The target is a steroid delta-isomerase from Burkholderiaceae, and the sequence used here may be just one domain of it.

Target sequence: MSIDTTKTMTMDASKSAGMKATLLDYVAAFNAADAERVVALFADDATVEDPVGSPVIAGRERILAFYRHAASLGARLEVVAPPRGSHGNAAALSFAVYARMQGHSVRIDVTDVMTFGADGRITGMRAFWGPDDVHPQ

The starting design, an 87-residue minibinder: MRVEVVSRNDKSVSFAIFEDDDDEIAGFVKAVYDDEKDTYLLYIFGVNAEGIKPLGVYDLDGEDVDTEDPDFVLEAIKKIKEVLENQ

Predicted complex (target, then binder):
Amino acid sequence: MSIDTTKTMTMDASKSAGMKATLLDYVAAFNAADAERVVALFADDATVEDPVGSPVIAGRERILAFYRHAASLGARLEVVAPPRGSHGNAAALSFAVYARMQGHSVRIDVTDVMTFGADGRITGMRAFWGPDDVHPQ
Amino acid sequence: MRVEVVSRNDKSVSFAIFEDDDDEIAGFVKAVYDDEKDTYLLYIFGVNAEGIKPLGVYDLDGEDVDTEDPDFVLEAIKKIKEVLENQ
């Protein structure tokens, strides 16, 4: 019994590159303050946990509200390393979030890990950052 | 409310905030010593199911609190002041 490694490797490489492209599309949509464009990348029943350890946000309506809130704060993302794909259904991206609060600038250093469905939509987003990753500027 | 020190260095202390009987994070604070004002500035954030809520920047005296959640902020300042003054 032989395994068709050509088909498996081709699907894995295409899926990995697609996940990386979606991570960069996410950043572009977020930085355009276009919450609907961000949410369009997500599956209908996706989840967001940001930061990891906070209440999980589930479903398109609540995820849209989450990103509209982020847009209202004027938050912007700066990618600090190339996106990382995988041999599976997950990919990661590291970036800095820049935001202002009451005239003060704040940077938060974040790594997102996203899972993807067969259709290429994000099924889950988990943002890794703790209070010690928050840096007033 | 319970506050826990997450990290500290020469000029800053990071805190996580929890409700008394809950292990889910309810907020966090970055306390940064401001040399010009000779005091800590507290960058206070709430966390709930709608996301991260920047609640403002305040000193340890808690004067002029103007935020959507003043009770949370005032209690956080009180708890953090106790920790910072007992170092």

The site spans the target's loop from Asp50 to Ile57, a helical stretch from Arg62 to Leu73, a patch from Met101 to Ile108, and the C-terminal segment from Trp129 to Pro136. All structures and outcomes here are computational estimates, and none has been measured. Each trial mutates the best binder so far, which I call the baseline.

## Trial 1: Leu55→Arg

Leu55, on the binder's fifth strand, only grazes the target's Met101 and Gln102. Leu55→Arg is predicted to make the binder neither more nor less potent, so the baseline stays.

Arginine grazes the same residues. Elsewhere, binder Lys53 gains contact with target His69, while binder Tyr43 loses contact with target Met101. Position 55 probably lies too far out for the added charge to matter.

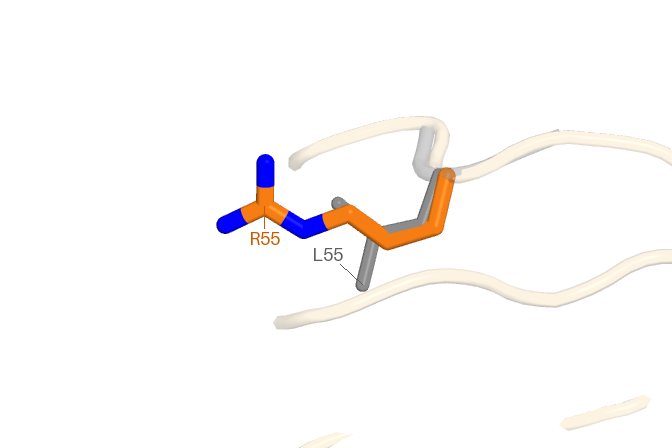
Leu55→Arg, with the old side chain in gray and the new in orange; target residues are blue in these close-ups, but none is near enough to draw here. Here and below, any dashes link polar atoms that lie close in one sampled model; a bond that most other predictions lack is treated as absent in the text.

## Trial 2: Leu55→Ile

The same leucine, with its slight contact to the target's Met101 and Gln102, becomes its beta-branched isomer. The Leu55→Ile variant is expected to keep the baseline's affinity, and it is not adopted.

Isoleucine stays just as peripheral. A few contacts lapse elsewhere, including the backbone hydrogen bond from binder Ile52 to target His69, at no apparent net cost. Contacts can evidently shift without changing the prediction.

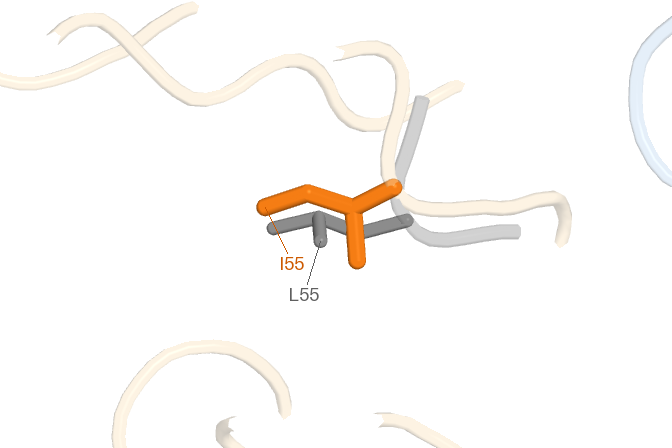
Leu55→Ile, with no target residue near enough to draw.

## Trial 3: Lys30→Trp

Lys30, on the binder's third strand, hydrogen-bonds to the backbone of target Val134 and lies against Val134 and Pro136. With Lys30→Trp, the binder is a far weaker predicted hit than the baseline, and the mutation is dropped.

The complex can no longer be modelled with confidence, so there are no new contacts to interpret. Lysine offers a slim, flexible chain ending in a hydrogen-bond donor, a combination that a rigid indole probably cannot imitate here.

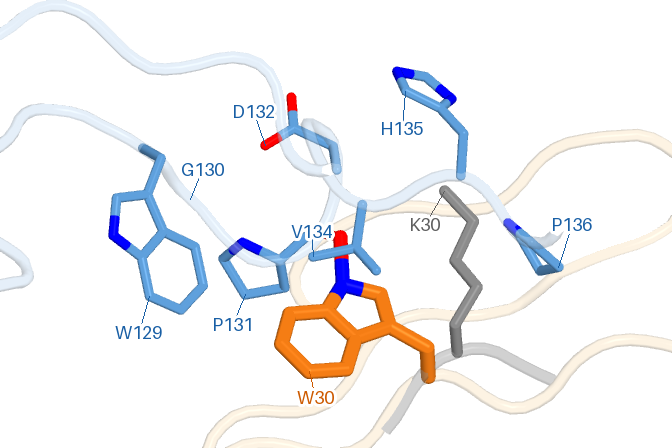
Lys30→Trp beside the target's C-terminal segment, including Pro131, Val134 and Pro136.

## Trial 4: Ser7→Ile and Phe28→Glu

Ser7, on the binder's first strand, just brushes target Asp132. Phe28, on the third, rests against the target's Trp129, Pro131 and Val134. With Ser7→Ile and Phe28→Glu in place, the prediction is for much worse binding, so neither is kept.

No reliable binding arrangement emerges. I suspect the glutamate, because pressing a carboxylate against a nonpolar patch costs it its hydration, but the two mutations are not tested separately.

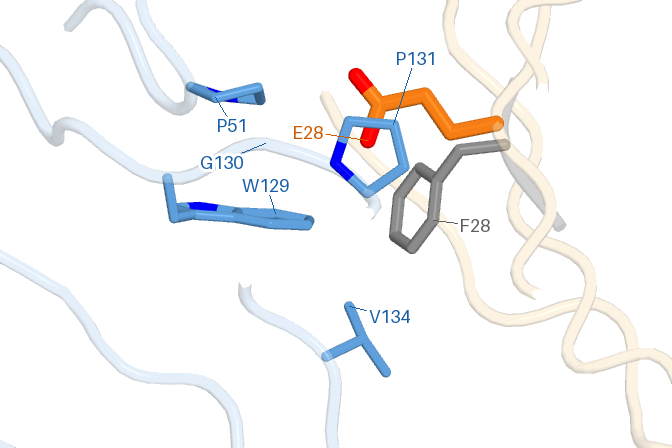
Phe28→Glu near the target's Trp129, Pro131 and Val134.

## Trial 5: Leu55→Ala

Here binder Leu55, at the fringe of the target's Met101 and Gln102, is trimmed to a methyl group. Leu55→Ala leaves the predicted potency about where it was, and the starting design remains the baseline.

Alanine keeps the same faint contacts, although binder Ser14 loses its hydrogen bond to the backbone of target Pro131. Since charged, branched and small side chains all fare alike, this one probably contributes little to binding.

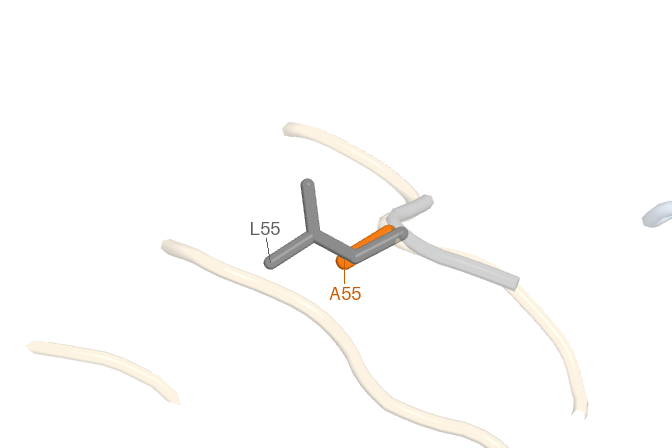
Leu55→Ala, with no target residue close enough to show.

## Trial 6: Glu24→His and Tyr43→Phe

Glu24, in a binder loop, touches target Pro55. Tyr43, on the fourth strand, sits against the target's Met101, His104, Val106 and Pro136 and hydrogen-bonds to His104. The variant with Glu24→His and Tyr43→Phe is predicted to gain a great deal of affinity, and it becomes the baseline.

His24 contacts target Ser54 as well as Pro55. Phe43 keeps His104, Val106 and Pro136 but gives up the hydrogen bond and the Met101 contact. A histidine ring may fit the target loop better than a carboxylate, and the largely nonpolar patch may prefer a ring with no hydroxyl to desolvate. Either mutation, or both, could be responsible.

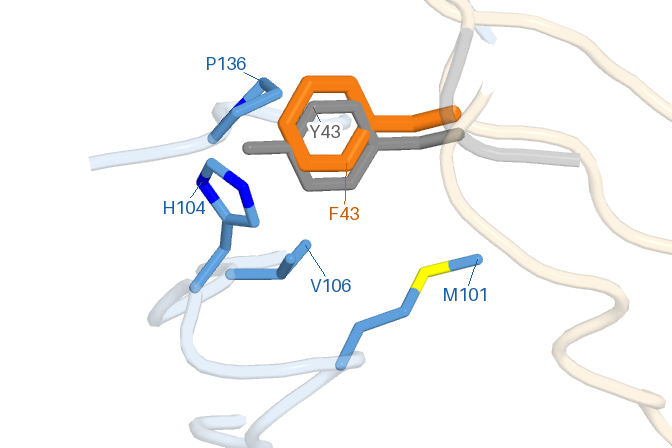
Tyr43→Phe among the target's Met101, His104, Val106 and Pro136.

## Trial 7: Phe43→Tyr and Gly56→Leu

Binder Phe43 contacts the target's His104, Val106 and Pro136, while Gly56, on the fifth strand, skims its Met101 and Gln102. With Phe43→Tyr and Gly56→Leu, the binder is modelled as a much weaker hit, and the baseline keeps Phe43 and Gly56.

Its placement on the target becomes uncertain. The starting design could be modelled with Tyr43, which hints that leucine crowds the interface or strains a backbone suited to glycine. This pair therefore cannot tell us what the hydroxyl alone costs.

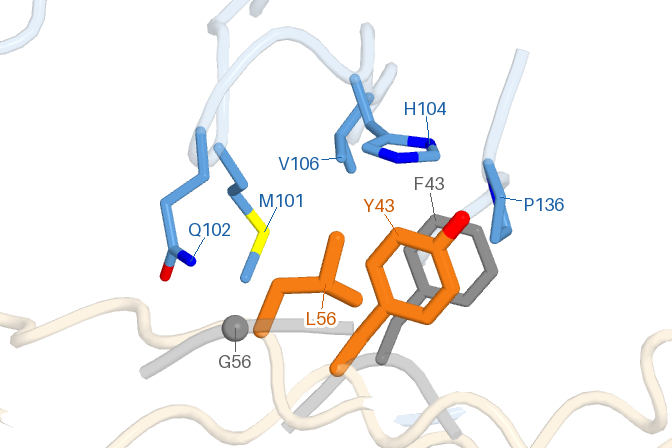
Phe43→Tyr and Gly56→Leu near the target's Met101, Gln102, His104, Val106 and Pro136.

## Trial 8: Val6→Leu and Asp23→His

Val6, on the binder's first strand, lies against the target's Pro131 and Asp132. Asp23, in a loop, has only marginal contact with target Gly53. With Val6→Leu and Asp23→His, the binder is expected to bind far worse, and both are discarded.

Leu6 retains only Pro131, and His23 finds no consistent partner. Binder Ser14 loses its hold on target Pro131, and binder Ile25 loses a backbone hydrogen bond with target Gly53. New contacts from binder Lys30 and Phe45 apparently do not compensate. Each mutation may disturb its own neighborhood, so I cannot divide the blame.

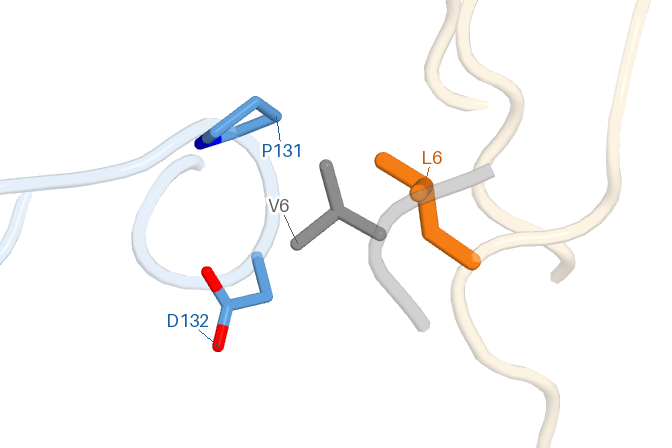
Val6→Leu next to the target's Pro131 and Asp132.

## Trial 9: Pro54→Asn

Pro54, on the binder's fifth strand, nestles against the target's Leu73 and Met101. Pro54→Asn renders the binder much less potent in the prediction, so proline stays.

Asparagine still touches Met101 but loses Leu73. A polar amide is probably a poor substitute for a nonpolar ring between these hydrophobic side chains, and removing proline may also loosen the local backbone.

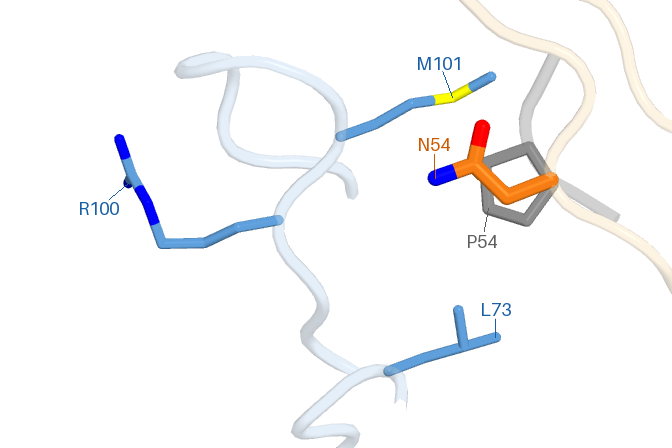
Pro54→Asn with the target's Leu73, Arg100 and Met101.

## Trial 10: Val47→Lys

In the baseline, Val47 on the binder's fourth strand lightly touches the target's Pro51 and Ser54. The Val47→Lys variant is predicted to lose affinity, and it is not carried forward.

Lysine hydrogen-bonds to the backbone of target Gly53 and lies against Ser54, and binder Lys30 and Phe45 also add contacts. However, binder Val6 loses the target's Pro131 and Asp132, and binder Ser14 loses its hydrogen bond to Pro131. The longer side chain may shift the binder, gaining locally at a greater cost elsewhere.

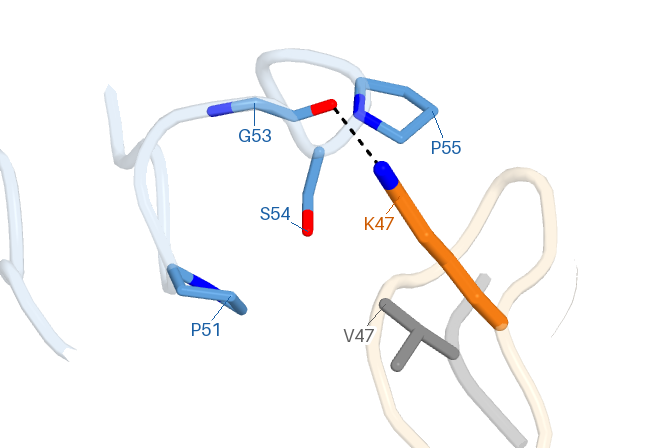
Val47→Lys beside the target's Pro51, Gly53, Ser54 and Pro55.

## Trial 11: Lys30→Met and Phe45→Tyr

Binder Lys30 hydrogen-bonds to the backbone of target Val134 and leans on Val134 and Pro136. Phe45, on the fourth strand, contacts target Met101. The binder with Lys30→Met and Phe45→Tyr is a far weaker computed hit, so the baseline is unchanged.

No dependable model of the complex results. Methionine resembles lysine in shape but cannot donate its hydrogen bond, while tyrosine brings a hydroxyl into nonpolar surroundings. Either could hurt.

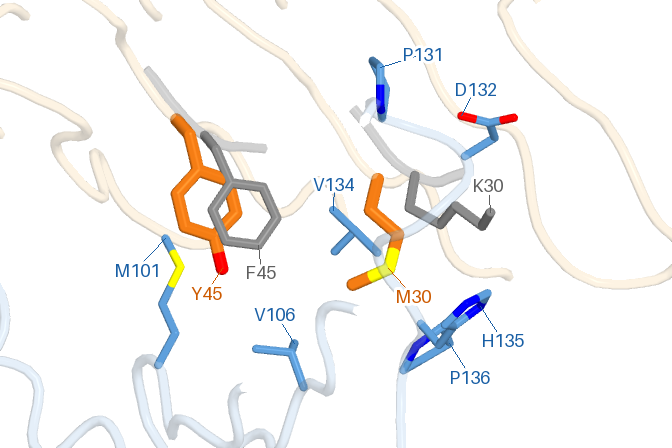
Lys30→Met and Phe45→Tyr near the target's Met101, Val106, Val134 and Pro136.

## Trial 12: Lys53→Phe

Lys53, on the binder's fifth strand, makes no lasting contact with the target in the baseline. With Lys53→Phe in place, the binder is predicted to bind better, and this becomes the new baseline.

Phe53 settles against target His69. Binder Ile52 also reaches target Asp50, and binder Lys30 adds a hydrogen bond to the backbone of target Pro131. The likely benefit is that a firm ring against histidine replaces a mobile side chain that was contributing little.

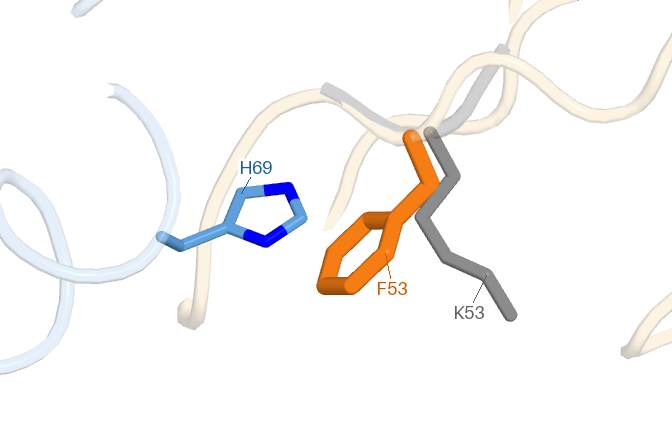
Lys53→Phe next to the target's His69.

## Trial 13: Asn48→Asp

Asn48, on the binder's fourth strand, only brushes target Pro55. Asn48→Asp makes the binder neither more nor less potent by prediction, and it is not kept.

Aspartate makes the same slight contact. The shape is nearly identical, and the new charge probably has no close partner on the target.

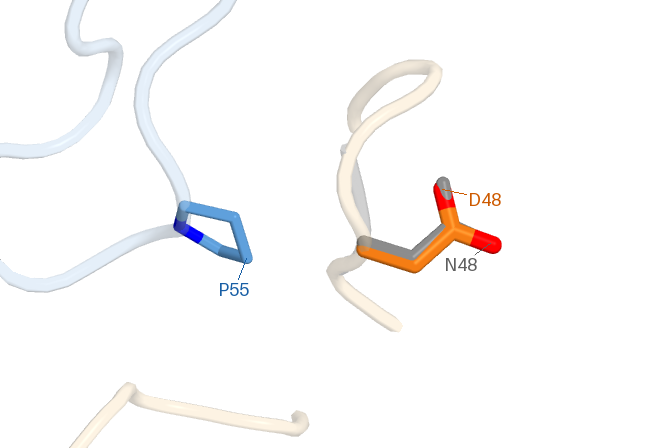
Asn48→Asp near the target's Pro55.

## Trial 14: Phe28→Met

Binder Phe28 lies on the target's Trp129, Pro131 and Val134. The Phe28→Met variant is expected to gain affinity, and it takes over as the baseline.

Methionine keeps Trp129 and Pro131 and trades Val134 for Gly130. Binder Ser14 now contacts target Asp132 and hydrogen-bonds to its backbone, and binder Phe45 reaches target Ile108, although binder Lys30 gives up its bond to Pro131. A flexible nonpolar chain may let the surfaces settle together better than a rigid ring does. A preference for nonpolar chemistry would also fit the glutamate result in trial 4.

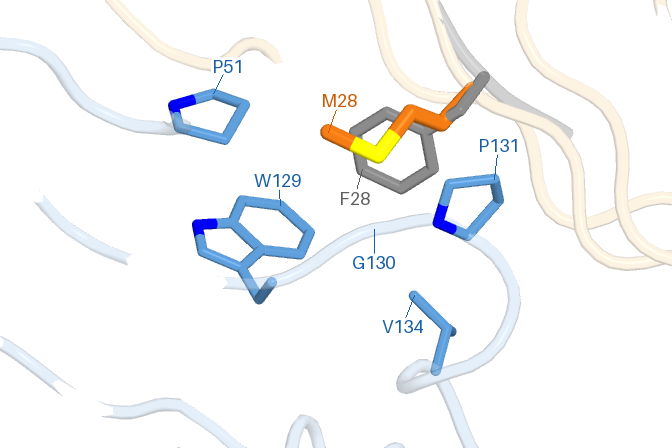
Phe28→Met among the target's Trp129, Gly130, Pro131 and Val134.

## Trial 15: Glu50→Asp

Glu50, in a binder loop, skims the target's Phe66 and His69. With Glu50→Asp, the predicted hit is comparable to the baseline, which keeps its glutamate.

The shorter side chain grazes the target's Arg62 and Phe66. An acid near an arginine might suggest a salt bridge, but the contact seems too slight to matter.

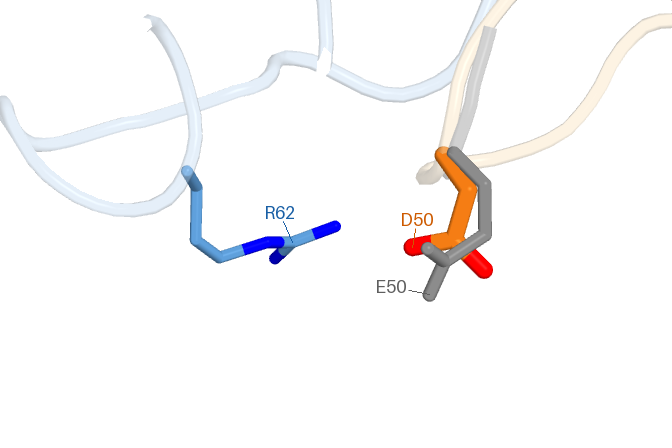
Glu50→Asp near the target's Arg62.

## Trial 16: Lys30→Tyr

Binder Lys30 still hydrogen-bonds to the backbone of target Val134 and rests on Val134 and Pro136. With Lys30→Tyr in place, modelled binding is far worse, and lysine is retained.

Tyrosine covers the same residues, but its hydrogen bond goes to the backbone of target Pro131 instead. Binder Val6 loses target Asp132, and binder Ser14 loses both its Pro131 contact and its bond to Asp132. Every replacement tried for Lys30 fares badly, methionine as part of a pair, which suggests that the bond to Val134 matters and that side-chain packing alone is not enough.

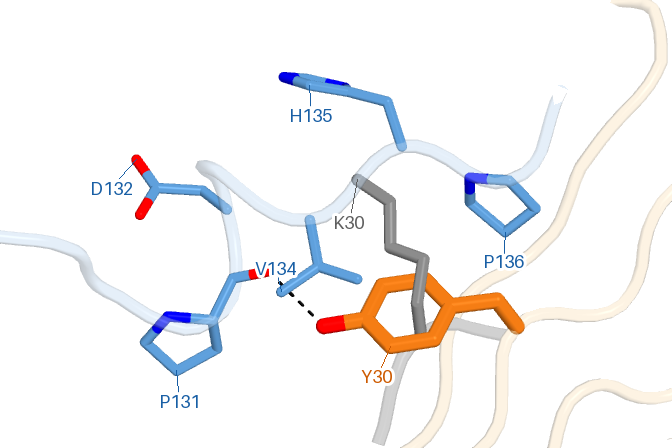
Lys30→Tyr beside the target's Pro131, Asp132, Val134 and Pro136.

## The resulting design

The best design comes from trial 14 and carries Glu24→His, Phe28→Met, Tyr43→Phe and Lys53→Phe. It is predicted to bind far better than the starting design, with a confidently modelled interface.

Final sequence: MRVEVVSRNDKSVSFAIFEDDDDHIAGMVKAVYDDEKDTYLLFIFGVNAEGIFPLGVYDLDGEDVDTEDPDFVLEAIKKIKEVLENQ

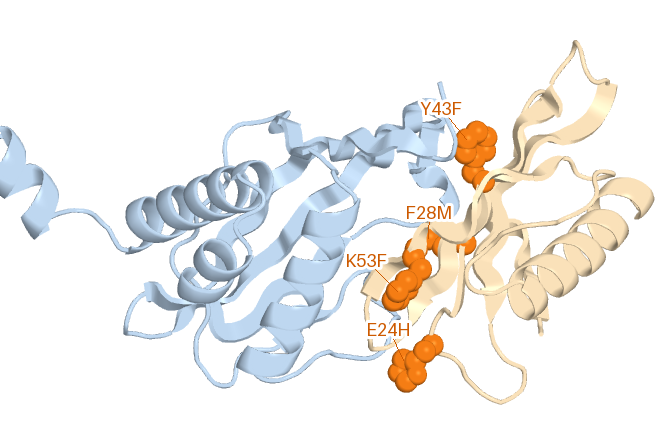
The final complex, with the target in pale blue, the binder in pale orange and the side chains that differ from the start as orange spheres.

## What this target wants from a binder

Along the target's C-terminal segment, the predictions favor a flexible nonpolar methionine at binder position 28 against Trp129 to Pro131, and lysine at 30 hydrogen-bonding to the backbone of Val134. Binder Val6 and Ser14 hold the target's Pro131 and Asp132, and several variants with weaker predicted binding disturb that grip.

Around the target's Met101, His104 and Val106, the favored design presents nonpolar side chains: Phe43, Phe45 and Val57, with Pro54 bridging to target Leu73. An aromatic ring at binder position 53 suits target His69. Binder His24 covers the target's Ser54 and Pro55, though its benefit cannot be separated from that of Phe43. Backbone hydrogen bonds from binder Ile25, Ala49, Ile52 and Val57 complete the interface.

The predictions argue against aromatics at binder position 30, asparagine at 54 and lysine at 47. Less certainly, since these come from paired mutations, they also discourage an acid at 28 and extra bulk at 6 or 56. Binder positions 48, 50 and 55 tolerate the substitutions tried but show no predicted gain from them.